The target is a RecG wedge domain-containing protein from an Alphaproteobacteria bacterium.

Target sequence: MRPAILDKLFAPATVLPGIGSQLAKLFERLAGPLVLDLLWHLPTGLVDRRSSPPISALERDQIATLAVRVEAHQPGHGRRPSRVLCTDNTGTLTLVYFNVRGDQLARLLPIGAERVVSGRVELYNGMPQIAHPDLVLRPDELDRLKPIEPVYPLTGGLSPRVVQKAVEGALDRVSALPEWIDPGLRERRSWPHWEEAVHQVHAPGAEADVLPTTPARERLL

Starting minibinder: DEELEDMEMMSRFFNHQYSQLPEEKREDFYEAYYELLAELREDEGFTVEAFYRRLNEVYEELRQ

Computed backbone of the complex, before any changes:
């Protein structure tokens, strides 16, 4: 028997914005049919974008987030990728793009512009490159940079963006519950503590936050 | 821009799975990623959702 305070979370996932019957079938395969099931769909990893070494100190396979200036474009032809050369005055970083038109790259990475780029570093003949950077931000867009991003398990047909939006919708429903909960139960410490734990699990601050033994996961599990 | 946002999310998805593969399998995965990106560009009927599904199928085959 479920606690009465959770009745709103036992609603079908279709109550969440943007989730129709087709997406609901995919979410049922992934996690289950209810809003509560999405809250229990816990991240299994994270992307840590906090490392920001100079280009000269980039290492193979690290995730790095760098401020760079765009110096040149080398357009691709056929299957040859386009390359965008960037600098931070310690070296040259190449951004490699296989499926982006030259006019799109010119708007994203104008020659002479400053950008913040983030992605996995590769070393080719000792030269650093990032293929299809995860992020390319203007300096005035730094508020869009999440230093730590959760990674969720997926099923075929669901993109990371759709899963992230669904989890956010479920979290918004948790945040709205204080208005619906019996006042006596809400004043007990269990609900505020539980709400904080649910949000913490889906917005981890470090790798330890995604381990089964973190305090937030223990409170939920 | 939706197209640029999709590129950012595809890159994040790819890099996560790539890092989970044994080093000897990573080049094959990278080549599959490139082929799927080419298909997404060339076939208007090929959706972003299908891209993620097909890439994940390749990932599961490679990590076995």
């Amino acid at each position: 028997m479920r606690p009465a305070i959770l009745d709103k979370l036992f609603a079908p996932a279709t109550v969440l914005p943007g989730i129709g019957s087709q997406l609901a079938k995919l979410f049922e395969r992934l996690a289950g049919p209810l809003v509560l099931d999405l809250l229990w769909h816990l991240p299994t990893g994270l992307v840590d974008r906090r490392s920001s070494p100079p280009i000269s100190a980039l290492e193979r396979d690290q995730i790095a987030t760098l401020a760079v200036r765009v110096e040149a474009h080398q357009p691709g032809h056929g299957r040859r990728p386009s390359r965008v050369l960037c600098t931070d005055n310690t070296g040259t970083l190449t951004l490699v793009y296989f499926n982006v038109r030259g006019d799109q790259l010119a708007r994203l990475l104008p020659i002479g512009a400053e950008r913040v780029v983030s992605g996995r570093v590769e070393l080719y003949n000792g030269m650093p490159q990032i293929a299809h950077p995860d992020l390319v931000l203007r300096p005035d867009e730094l508020d869009r940079l999440k230093p730590i991003e959760p990674v969720y398990p997926l099923t075929g047909g669901l993109s990371p963006r759709v899963v992230q939006k669904a989890v956010e919708g479920a979290l918004d429903r948790v945040s709205a519950l204080p208005e619906w909960i019996d006042p006596g139960l809400r004043e007990r410490r269990s609900w505020p503590h539980w709400e904080e734990a649910v949000h913490q699990v889906h917005a981890p601050g470090a790798e330890a936050d995604v381990l089964p033994t973190t305090p937030a996961r223990e409170r939920l599990l | 821009d939706e197209e640029l946002e999709d590129m950012e999310m595809m890159s994040r998805f790819f890099n996560h799975q790539y890092s989970q593969l044994p080093e000897e399998k990573r080049e094959d995965f990278y080549e599959a990623y490139y082929e799927l990106l080419a298909e997404l560009r060339e076939d208007e009927g090929f959706t972003v959702e299908a891209f993620y599904r097909r890439l994940n199928e390749v990932y599961e085959e490679l990590r076995q």

All structures and binding effects here are computed predictions, not laboratory measurements.

Hypothetically, would S11->A + R12->M + N15->W make the binder worse or better at binding?

Prediction: Much worse, so the starting design stays. In the binder's first helix, S11 and N15 hydrogen-bond to target D134, and R12 forms a salt bridge with target E149. The hydrophobic replacements cannot make these bonds, which may be why the variant has no reliable placement.

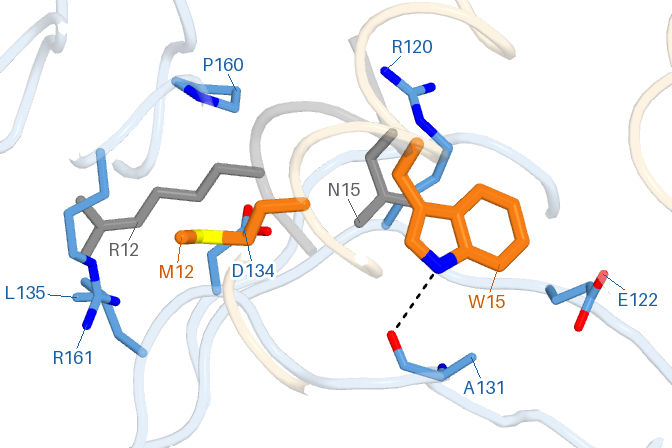
R12->M and N15->W near target D134 and L135, with old side chains gray, new ones orange and target residues blue. In every panel, a dashed line is a polar contact in that particular model; some don't hold up in repeat predictions, and the text doesn't count them.

What is the verdict on S19->P?

Prediction: Detrimental, and not kept. Binder S19 only grazes target R120, yet the variant's position becomes uncertain. Proline lacks a backbone NH and may distort the first helix.

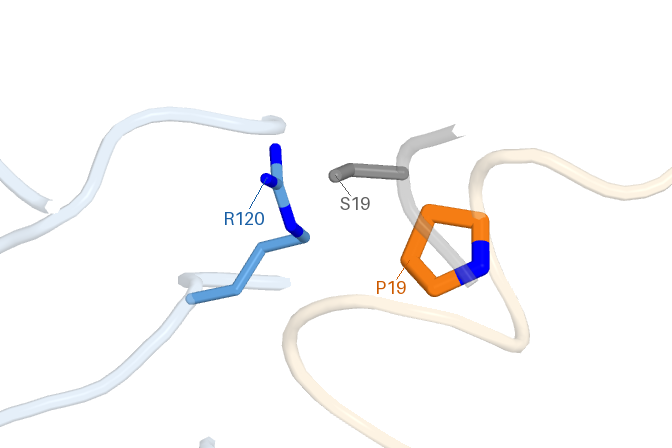
S19->P with target R120.

Would the R53->W variant outcompete the best design so far for the target?

Prediction: Plausibly not; they look evenly matched, so R53 stays. From the binder's third helix, arginine skims target G156 and G157. Tryptophan rests against G156, apparently to little advantage.

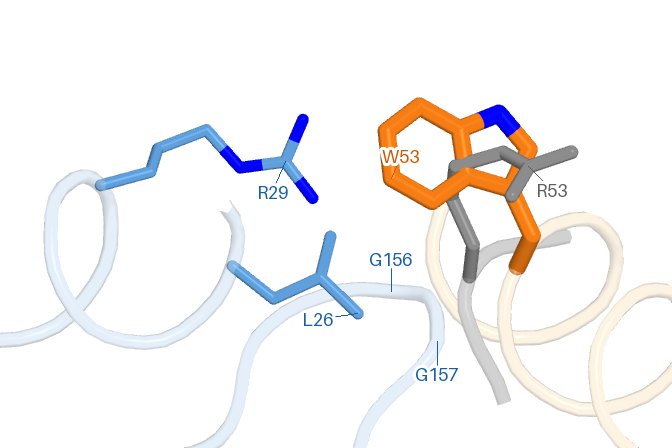
R53->W near target G156 and G157.

Would R12->E weaken or strengthen binding?

Prediction: Weaken it, so R12 stays. Binder R12 lies near the like-charged target R49, but packs against target D134 and L135 and pairs with E149. The variant cannot be placed with confidence, suggesting that facing those acids with glutamate costs more than relieving the repulsion gains.

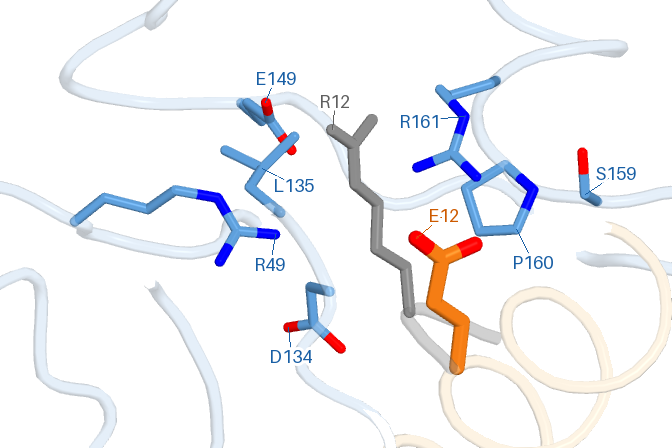
R12->E among target R49, D134 and E149.

What is the verdict on S11->A alone?

Prediction: Detrimental, though less so than the earlier triple substitution, and not kept. Binder S11 hydrogen-bonds to target D134 and the backbone of target H132. Removing just its hydroxyl leaves the binding mode unresolved, so those bonds probably help anchor the helix.

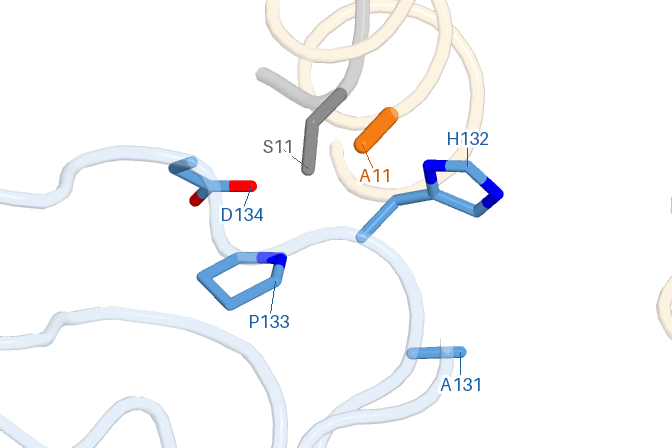
S11->A beside target H132 and D134.

Would M9->E + H16->R + R53->E outcompete the best design so far?

Prediction: No, plausibly it would lose, and it is dropped. In the first helix, binder M9 packs against target P160 and R161, and binder H16 against target V151; binder R53 is peripheral. No dependable complex emerges to show which charge change is responsible.

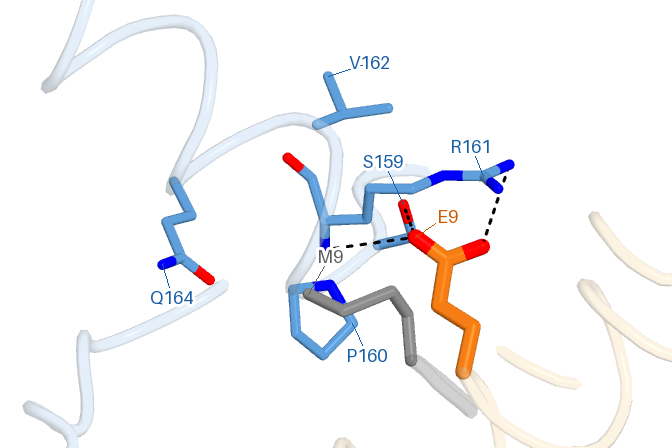
M9->E near target S159, P160 and R161.

Hypothetically, would E8->G make binding worse or better?

Prediction: Neither, and E8 stays. This first-helix glutamate lies against target D134 and L135, whereas glycine only brushes target P133 and D134. That packing seems dispensable.

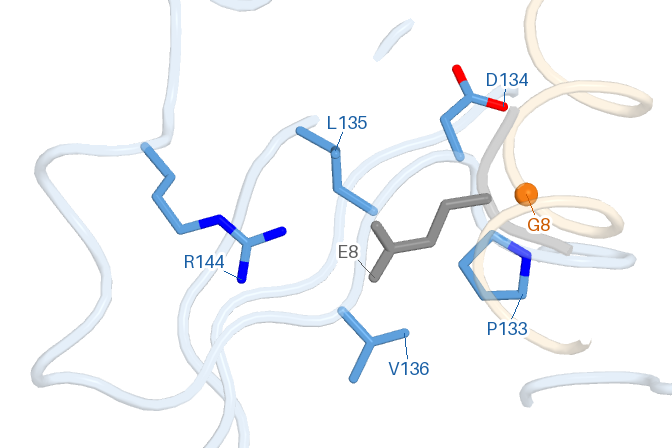
E8->G near target P133, D134 and L135.

What is the verdict on M9->D?

Prediction: Beneficial, making this the best design so far. Where methionine only packed, aspartate forms a salt bridge with target R161 and hydrogen-bonds to its backbone and to target S159. A short carboxylate seems well matched to this positively charged helix start. Glutamate was tried only alongside other substitutions, so the two acids cannot be compared directly.

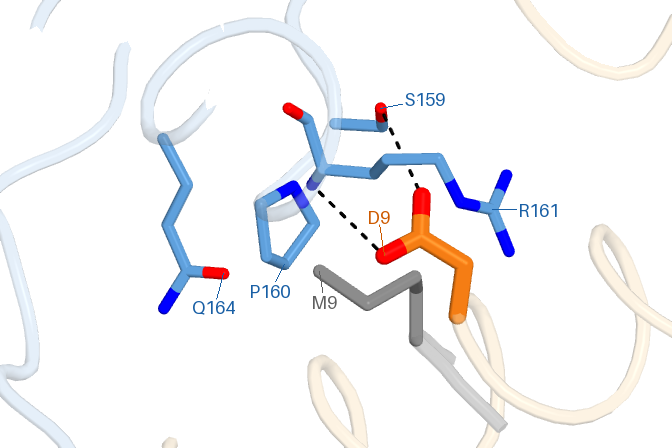
M9->D with target S159, P160 and R161.

Would Y33->F outcompete the best design so far?

Prediction: Yes, plausibly by a wide margin, and it is carried forward. Both rings pack against target H132 from the binder's second helix, and binder Y30 now meets target F98. Shedding the hydroxyl may avoid burying a polar group, though the contacts do not explain so large a gain.

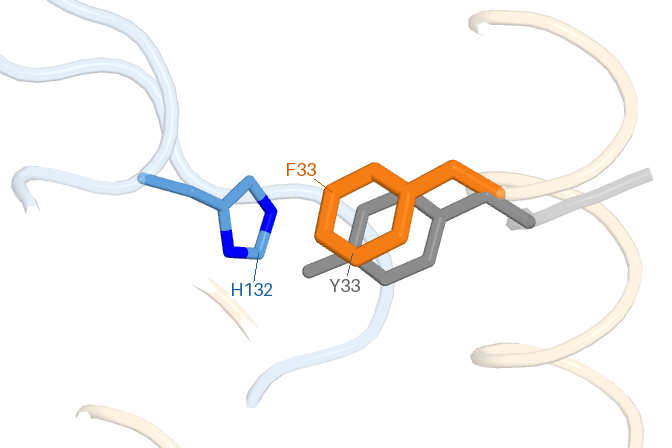
Y33->F beside target H132.

Would D1->E + L37->V + E49->Q weaken or strengthen binding?

Prediction: Weaken it greatly, so none is kept. The binder's N-terminal residue loses its salt bridge with target R107, and Q49 in the third helix loosens the contact with target G157. V37 in the second helix packs against target F98 and N99, which leucine only skimmed, but valine favors helices less. Binder M7 also loses target Y97. No single cause is isolated.

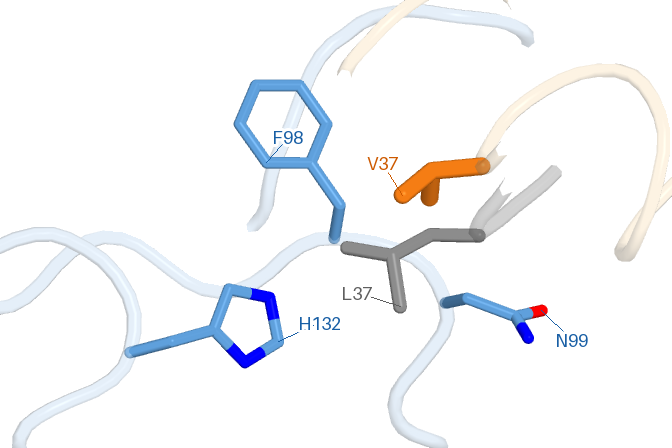
L37->V near target F98, N99 and H132.

What is the verdict on E31->I?

Prediction: Strongly detrimental, so E31 stays. This second-helix glutamate forms a salt bridge with target R79, while isoleucine finds no steady partner. Other contacts rearrange, with binder E8 losing target R144 and binder N15 losing the backbone of target H132. The charge pair may help hold the whole binder in position.

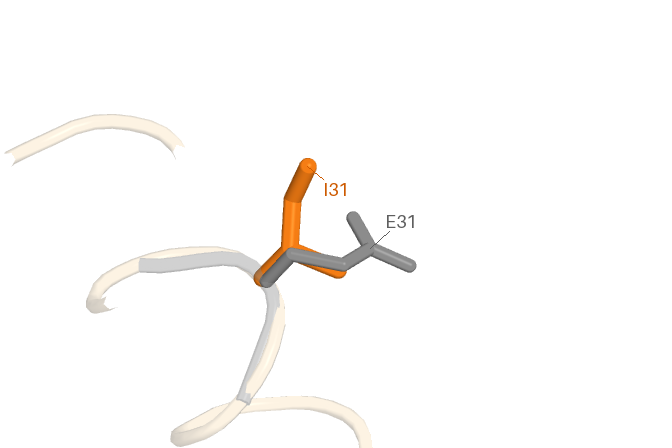
E31->I, with the old binder laid onto the new pose and no target residue close enough to draw.

Would Y18->Q + E49->G + Y52->Q outcompete the best design so far?

Prediction: Plausibly not; they look level, and the trio is set aside. In the first helix, binder position 18 loosens against target R120. In the third, G49 hardly reaches target G157, and Q52 keeps only G157 of the target stretch from G157 to P160 that tyrosine covered. These contacts may matter little, or gains elsewhere, such as binder M7 meeting target Q104, may compensate.

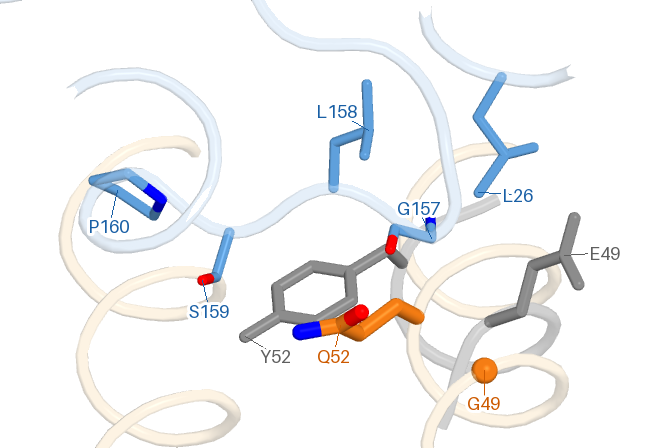
Y52->Q and E49->G along target G157 to P160.

Hypothetically, would M7->L + H16->Q + L37->M make binding worse or better?

Prediction: Better, and all three join the best design so far. In the first helix, L7 keeps methionine's packing against target Y97 and V100, and Q16 keeps histidine's against target V151. M37 remains a light contact. Binder F33 now also reaches target F98, and binder R41 meets target R101. The fit may be subtly improved, but no one substitution can take the credit.

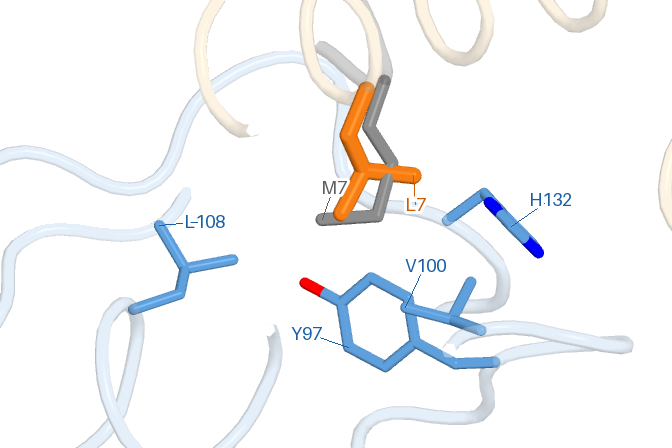
M7->L near target Y97 and V100.

What is the verdict on E8->Q + F13->Q + E49->Q?

Prediction: Neutral, and not adopted. Binder Q8 trades a salt bridge with target R144 for a hydrogen bond to the backbone of target V136. In the same helix, Q13 packs against target L154 and P160 as phenylalanine did, so a ring may be optional. Q49 again loosens against target G157, and its presence here suggests it was not the sole cause of the earlier loss.

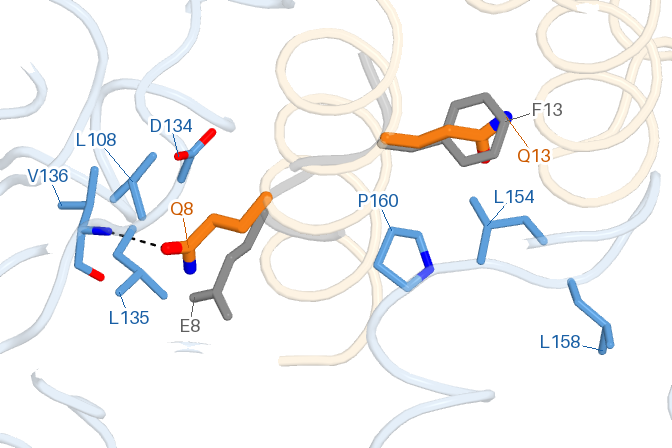
F13->Q and E8->Q near target V136, L154 and P160.

Would L4->R + E8->T + S11->Q outcompete the best design so far?

Prediction: No, plausibly it would lose heavily, and it is dropped. Binder L4 nestles against target Q104, R107 and L108. Arginine pairs with target E141 but approaches the like-charged target R138 and R144. Further along the first helix, T8 lacks the salt bridge to target R144, and Q11 loses the hydrogen bond to target H132. Binder D1 and E3 lose salt bridges too. Any of the substitutions could contribute.

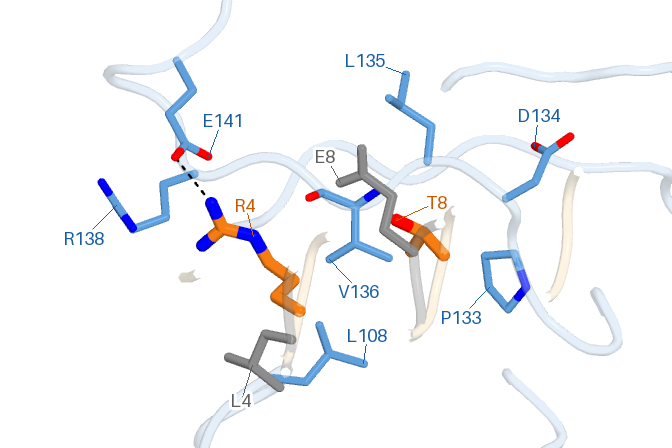
L4->R and E8->T near target L108, R138 and E141.

Would R41->K weaken or strengthen binding?

Prediction: Neither, so R41 stays. From the binder's second helix, arginine packs against target N99 and R101, and the shorter lysine against N99 alone. The extra contact appears to add little.

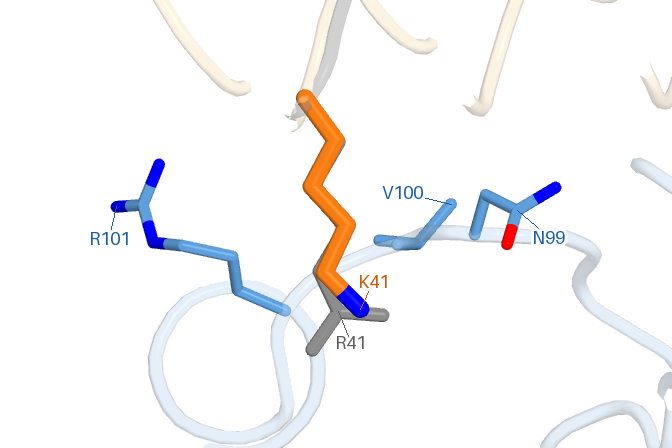
R41->K near target N99 and R101.

What is the verdict on E8->K?

Prediction: Strongly detrimental, and not kept. Binder E8 packs against target L135 and pairs with target R144; with lysine, no trustworthy arrangement is found. Since glycine was tolerated, as was glutamine in combination, repulsion from R144 is a likelier cause than the missing salt bridge alone.

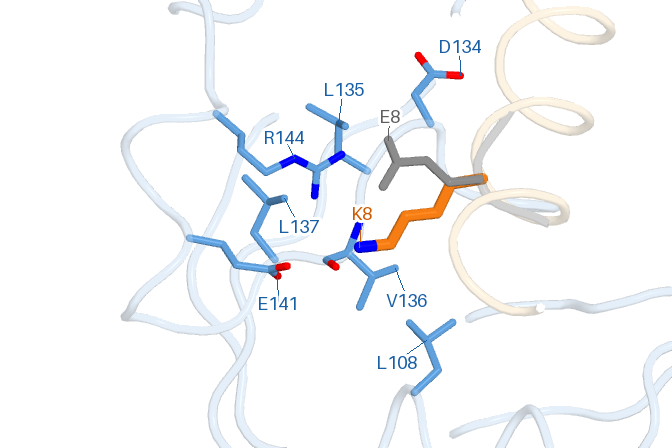
E8->K near target L135 and R144, with the variant laid onto the earlier design's pose.

The overall best design carries M7->L + M9->D + H16->Q + Y33->F + L37->M and is predicted to bind far better than the start, with a confidently modelled interface.

Final sequence: DEELEDLEDMSRFFNQQYSQLPEEKREDFYEAFYELMAELREDEGFTVEAFYRRLNEVYEELRQ

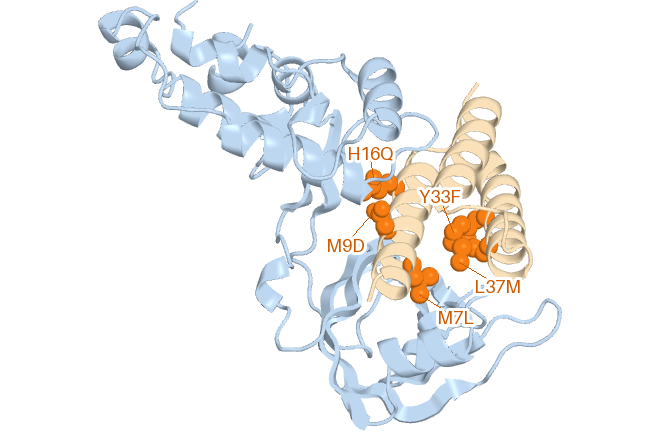
The final complex, with the target pale blue, the binder pale orange and substituted side chains as orange spheres.

Against this target, the predictions favor a first helix with well-matched polar groups: aspartate at binder position 9 for target S159 and R161, serine at 11 for target H132, and arginine at 12 for target E149. Binder N15 bonds to target D134, and leucines at 4 and 7 cover target L108, Y97 and V100, though these positions were changed only in combination. On the second helix, they favor phenylalanine at 33 against target F98 and H132, and glutamate at 31 for target R79.

Binder positions 13, 18, 41, 49, 52 and 53 appear more forgiving. The predictions disfavor lysine at 8, glutamate at 12, proline at 19, and trading the hydroxyl at 11 or the acid at 31 for a nonpolar side chain.